# Mutating a nanobody against the RimM PRC barrel domain

The target was the PRC barrel domain of ribosome maturation factor RimM from Leptospira interrogans serogroup Icterohaemorrhagiae serovar copenhageni. Its binding site combined hydrophobic strand and loop residues with a C-terminal helix.

Target sequence: KNEFYITDLIGLQAIDESGKKLDWKLKDVQDNPAHPILVFVKENGEEILIPFLQVFVGDLDLEKNTIVLIQPEIWN

Starting nanobody: QVQLVESGGGLVQPGGSLRLSCAASGFSSRRSSLHVIGWFRQAPGQGLEAVAAINGKNGRIYYADSVKGRFTISRDNSKNTLYLQMNSLRAEDTAVYYCAAFIEVYGPPRRLLIYWGQGTLVTVSS

Predicted starting complex, target first:
Amino acid sequence: KNEFYITDLIGLQAIDESGKKLDWKLKDVQDNPAHPILVFVKENGEEILIPFLQVFVGDLDLEKNTIVLIQPEIWN
Amino acid sequence: QVQLVESGGGLVQPGGSLRLSCAASGFSSRRSSLHVIGWFRQAPGQGLEAVAAINGKNGRIYYADSVKGRFTISRDNSKNTLYLQMNSLRAEDTAVYYCAAFIEVYGPPRRLLIYWGQGTLVTVSS
């Protein structure tokens, strides 16, 4: 199956749509009544909250340990 | 209680223009702030697509590649109103357009609340 458990997502490296690494890693996934919230942490410890929606989040690749973010600068 | 109400949709010929409005009300400013506000659209049988958005913390503006140069997002803070000026409309812009607000609530715990409007239909057709 191509389904993923949320706990498998912790630690994923954020990349943009071109494949460029951001300085953000997925720290947590928070429950939210409408949609889950992805909590990324920067190298400096700041957190960035992004709703887990297809409009903001692209492909996940557990073998490469990456998660694609769509136009991530909106949230920074 | 936050409410978002869209208006300005309708039928327009290709090449035409429309201006969408999103009236916002009910925001509590205590222990919360606007994180992002923007326009999203959904064409029949398609998923939701971000069209344009404004980051509430730094003012940066996002546009989808498909609308860059044709659409302009703006806010009038004195009226709590978000706008989308849509020029040079194309058939592929046909969709229900939604206004959405993403509100950060200060914690602990820090939370993100998401509010959607009811949508306004834009049809671009001969």

Initially, CDR3 covered target I37, L49 and P51, while CDR1 and CDR2 met the helix at target I74 and W75. Numbering is sequential along each chain, and residues belong to the nanobody unless labelled as the target's. All structures and binding effects here were computed, not measured, so they may be mistaken.

## 1. A53→Y, Y62→M and F102→W

In CDR2, A53 grazed target I74 and Y62 lay against target Q71 and I74, while F102 in CDR3 contacted target P51, F56 and W75. Predicted affinity stayed about level, and the starting nanobody remained the current lead.

Y53 reached target F56 and I74, M62 and W102 kept the old packing, and W102 hydrogen-bonded to target H35. The added contacts brought no evident net benefit.

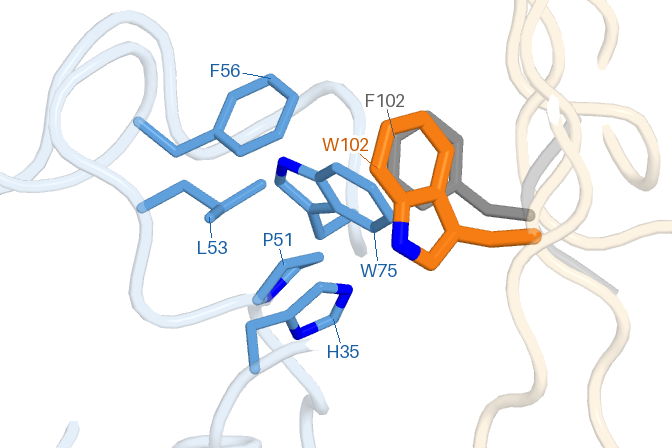
F102→W near target H35, P51, F56 and W75, with the old side chain gray, the new one orange and target residues blue. Throughout, dashed lines are the polar contacts of just the one model drawn; the text counts only contacts that most of the models share.

## 2. R110→M and L112→V

Both CDR3 residues rested on target L49, and L112 also covered target I37 and P51. The pair was computed to be probably unfavorable and was dropped.

M110 made only glancing contact. V112 gained a backbone hydrogen bond to target N32 but packed only against target I37. Loosening both residues from target L49 may have cost hydrophobic burial.

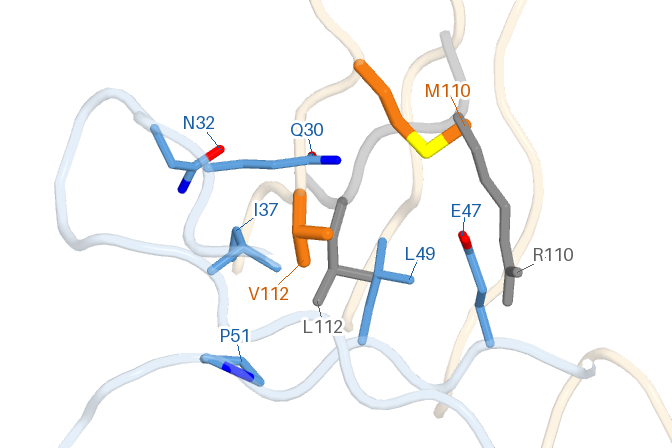
L112→V and R110→M beside target N32, I37, L49 and P51.

## 3. R30→L, S32→A and N58→R

R30 and S32 in CDR1 had no lasting target contact, while N58 in CDR2 hydrogen-bonded to the backbone of target N76. The mutations were predicted to be harmless but no help, leaving the current lead unchanged.

R58 lay against target N76 and formed a salt bridge with target E46, perhaps offset by repulsion from nearby target K42.

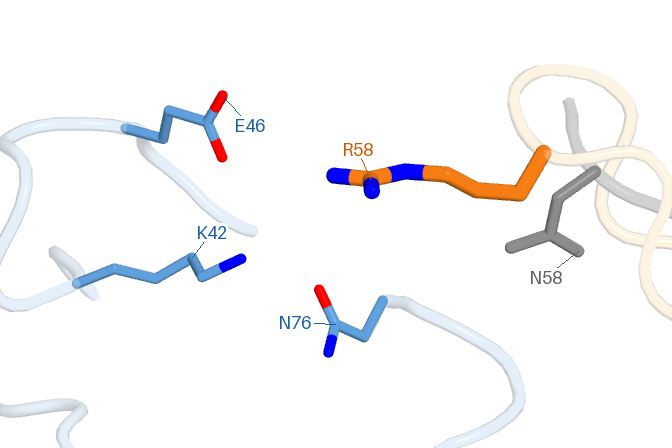
N58→R with target K42, E46 and N76.

## 4. H35→Y and N58→R

The nanobody's H35, in CDR1, leaned on target W75, and N58 bonded to the target N76 backbone. Predicted affinity increased greatly, making this the current lead.

Y35 packed against target L49 and W75 and hydrogen-bonded to their backbones, whereas R58 only brushed target E46. Since N58→R had also appeared in the neutral design 3, tyrosine was the likelier cause, though it was never tested alone. Its longer reach plausibly paired ring packing with access to backbone polar groups.

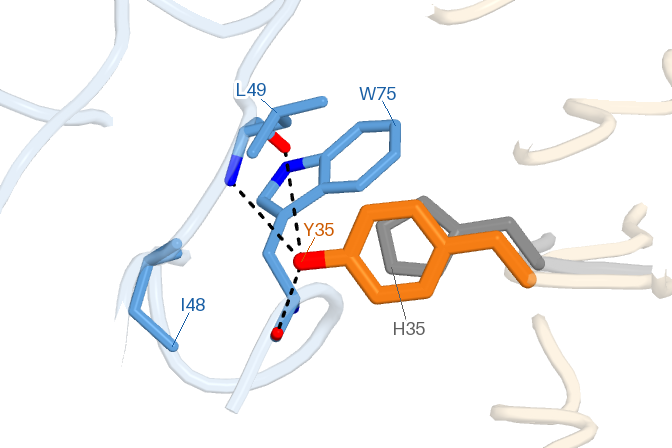
H35→Y with target I48, L49 and W75.

## 5. R110→P

In the current lead, R110 lay on target L49, hydrogen-bonded to the target E47 backbone, and bonded through its own backbone to target Q30. Proline was computed to be neutral and was not kept.

P110 lost those bonds but packed against target Q30 and L49, suggesting that arginine's polar contacts were dispensable.

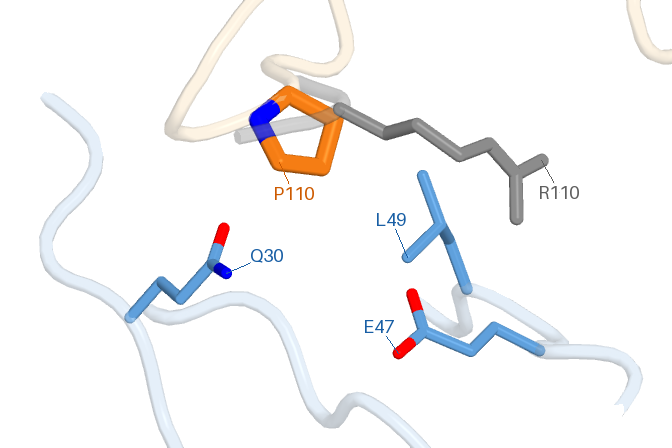
R110→P beside target Q30, E47 and L49.

## 6. I114→W

I114 in CDR3 sat against target H35 and P51. Tryptophan was predicted to diminish binding, so isoleucine stayed.

W114 kept those partners and added target I37, while Y35 lost its hold on target L49. The bulky ring may have shifted the fit, although Y35 also lost that hold in designs that carried no penalty.

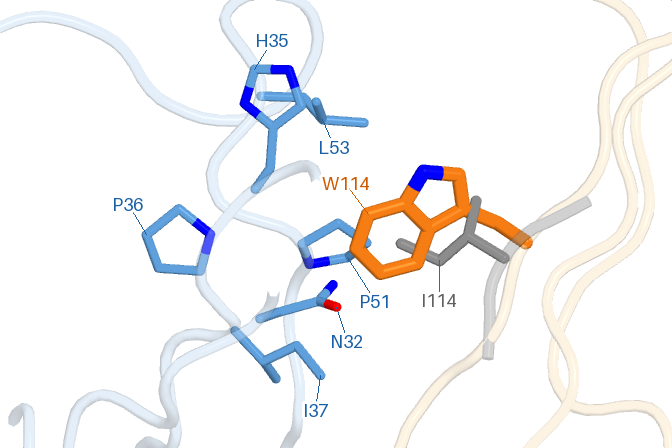
I114→W near target H35, I37 and P51.

## 7. R110→S

This mutation shortened the residue that contacted target Q30, E47 and L49. Predicted affinity hardly moved, and the current lead stood.

S110 only skimmed target Q30 and L49, and L112 came off target L49. As with proline, the interface seemed to manage without a long, charged side chain here.

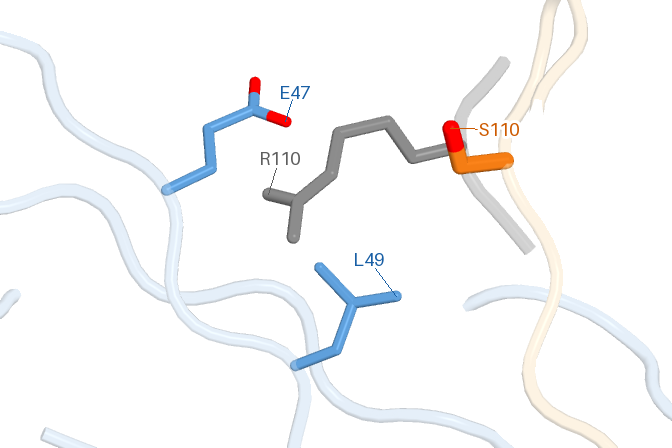
R110→S with target E47 and L49.

## 8. S32→A and I114→D

S32 had no stable target partner, while I114 touched target H35 and P51. The combination was predicted to be harmless, without a gain, and was set aside.

D114 packed against and hydrogen-bonded to target H35, and R111 gained bonds to target D31 and N32. These may have balanced the contacts that Y35 and R110 lost with target L49.

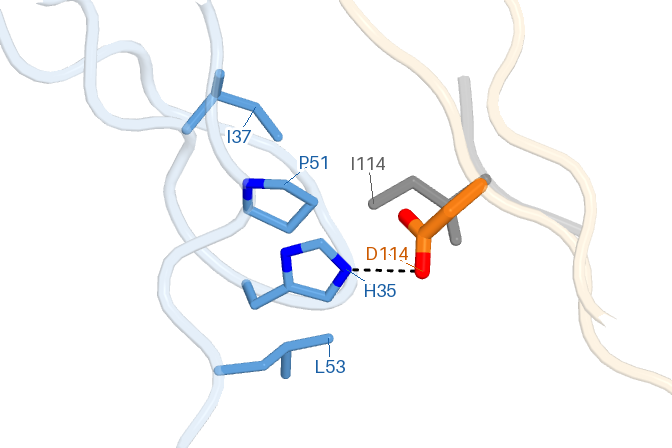
I114→D near target H35, I37, P51 and L53.

## 9. V36→L, F102→Y and P109→T

V36 in CDR1 covered target I74 and W75. In CDR3, F102 met target P51, F56 and W75, and P109 grazed target Q30. This set was predicted to be harmful and was discarded.

L36 kept valine's partners, and T109 had none. Y102 hydrogen-bonded to the target L49 backbone but left target F56, while Y35 and N55 lost their respective bonds to target W75 and I74. The added hydroxyl may have pulled the ring from its hydrophobic seat, but no mutation was isolated.

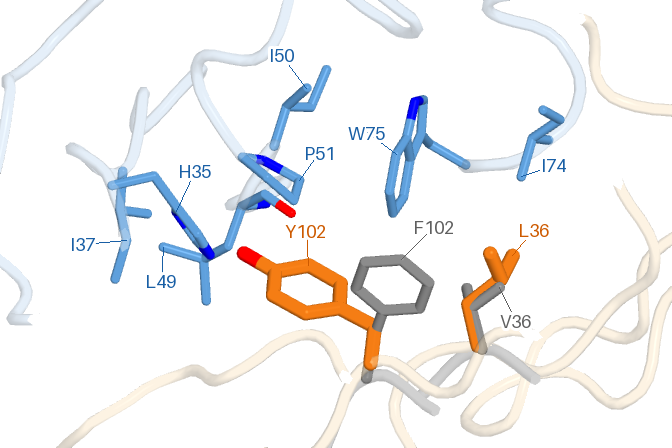
F102→Y and V36→L among target L49, P51, I74 and W75.

## 10. Y62→L and L112→V

Y62 hydrogen-bonded to target Q71 and lay across target Q71, E73 and I74. L112 covered target I37, L49 and P51, with a backbone bond to target N32. Predicted affinity was essentially unchanged, and neither mutation was adopted.

Those hydrogen bonds disappeared, but L62 preserved the packing and V112 still touched target L49. Nonpolar contact at position 62 was apparently enough.

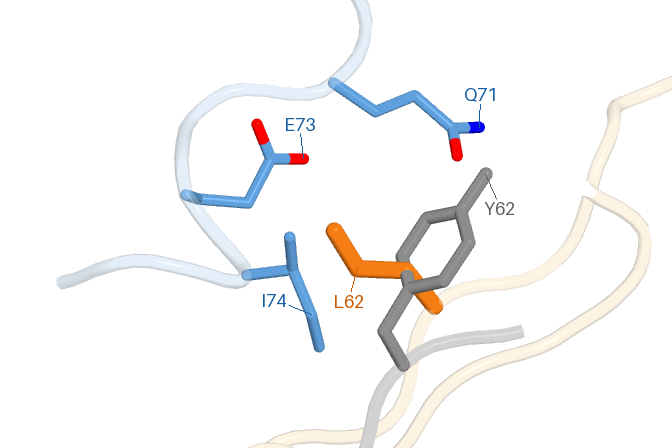
Y62→L against target Q71, E73 and I74.

## 11. I103→L

I103 in CDR3 made no persistent contact with the target. The swap was computed to be neutral, so the current lead held.

L103 had no target partner either, which probably explained the indifference. Y35 separated from target L49 at no apparent cost.

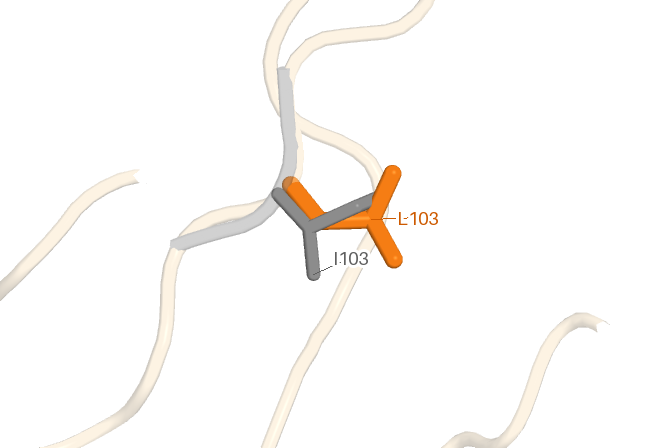
I103→L, with no target residue close enough to draw.

## 12. R58→H

R58 had only marginal contact with target E46. Histidine was predicted to be slightly helpful and entered the current lead.

H58 nestled against target N76 and hydrogen-bonded to its backbone, so the compact ring may have suited the target's terminus better. K57 gained a salt bridge with target E46, although Y35 and R60 lost their respective bonds to target W75 and N76.

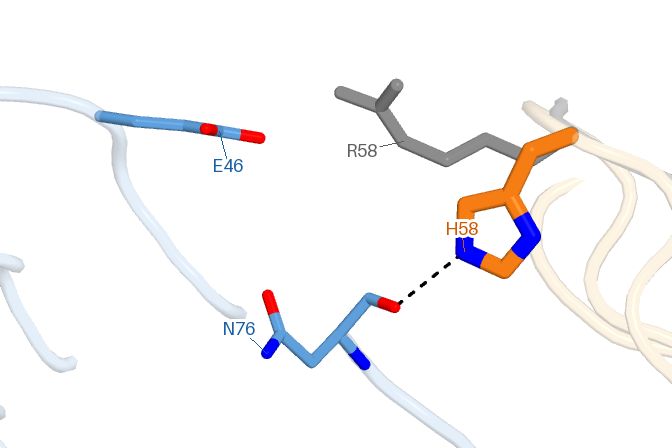
R58→H with target E46 and N76.

## 13. Y35→F, N55→M and R111→L

Y35 contacted target L49 and W75, bonding to the former's backbone. N55 in CDR2 bonded to the target I74 backbone, and R111 in CDR3 brushed target Q30 and L49. Predicted affinity decreased sharply, and the design was dropped.

F35 retained only packing against target W75, M55 and L111 made faint contact, and V36 lost the target helix. Removing the hydroxyl and amide that anchored the target backbone was a plausible cause, though each mutation's share was unknown.

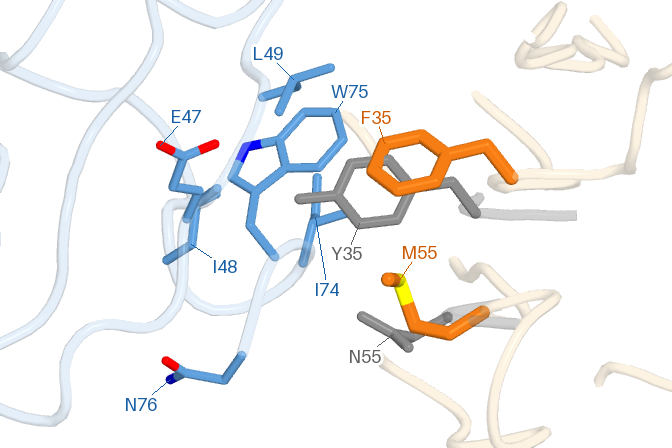
Y35→F and N55→M near target L49, I74 and W75.

## 14. R30→S, G56→V and I114→D

Neither R30 nor CDR2's G56 consistently touched the target, while I114 rested on target H35 and P51. Together, the mutations were predicted to boost binding, and this became the current lead.

D114 hydrogen-bonded to target H35, Y35 left target L49 and regained its bond to target W75, and K57 lost its salt bridge. Because I114→D had been part of the neutral design 8, the contacts did not clearly explain the gain.

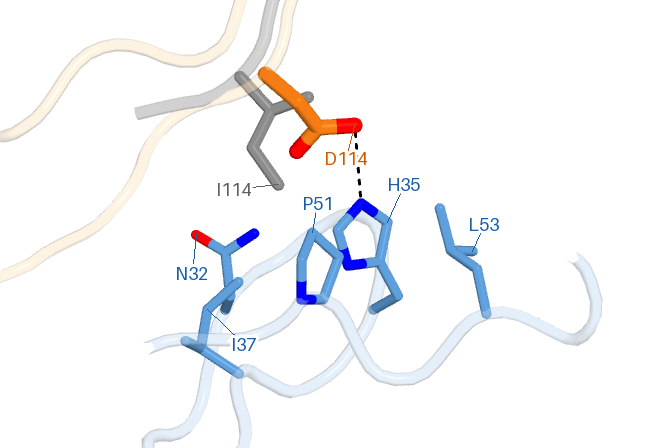
I114→D beside target N32, H35, I37 and P51.

## 15. R31→F

R31 in CDR1 lacked a regular target partner. Phenylalanine left predicted affinity about the same and was not retained.

D114 added packing against target H35, but F31 found no lasting contact, so its ring probably had little to contribute.

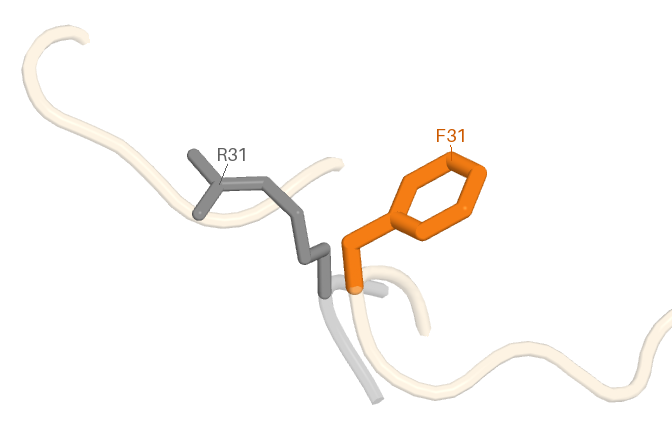
R31→F, with no target residue near enough to show.

## What this target wants from a binder

Design 14 was the best overall, with predicted binding far better than the starting nanobody's. It carried R30→S, H35→Y, G56→V, N58→H and I114→D.

Final sequence: QVQLVESGGGLVQPGGSLRLSCAASGFSSSRSSLYVIGWFRQAPGQGLEAVAAINVKHGRIYYADSVKGRFTISRDNSKNTLYLQMNSLRAEDTAVYYCAAFIEVYGPPRRLLDYWGQGTLVTVSS

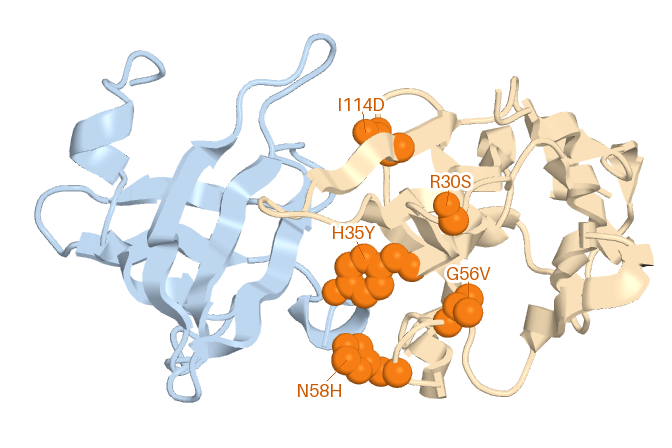
The final complex, with the target pale blue, the nanobody pale orange and side chains that differ from the start as orange spheres.

The predictions favored a hydrophobic core edged with hydrogen bonds to the target backbone. In the confidently modelled final interface, F102 covered target P51, F56 and W75, and L112 covered target I37, L49 and P51. V36 and Y62 met the target helix, while framework F40 and L48 met target V55.

Around that core, they favored tyrosine at 35 and asparagine at 55, which bonded to the helix backbone, and slightly preferred histidine over arginine at 58. Position 114 accepted isoleucine or an aspartate bonding to target H35. Position 62 tolerated leucine or methionine, and 110 tolerated proline or serine.

The predictions argued against tryptophan at 114, the combination containing F102→Y, and probably weakening 110 and 112 together. Above all, they disfavored the set that stripped the polar groups from 35, 55 and 111.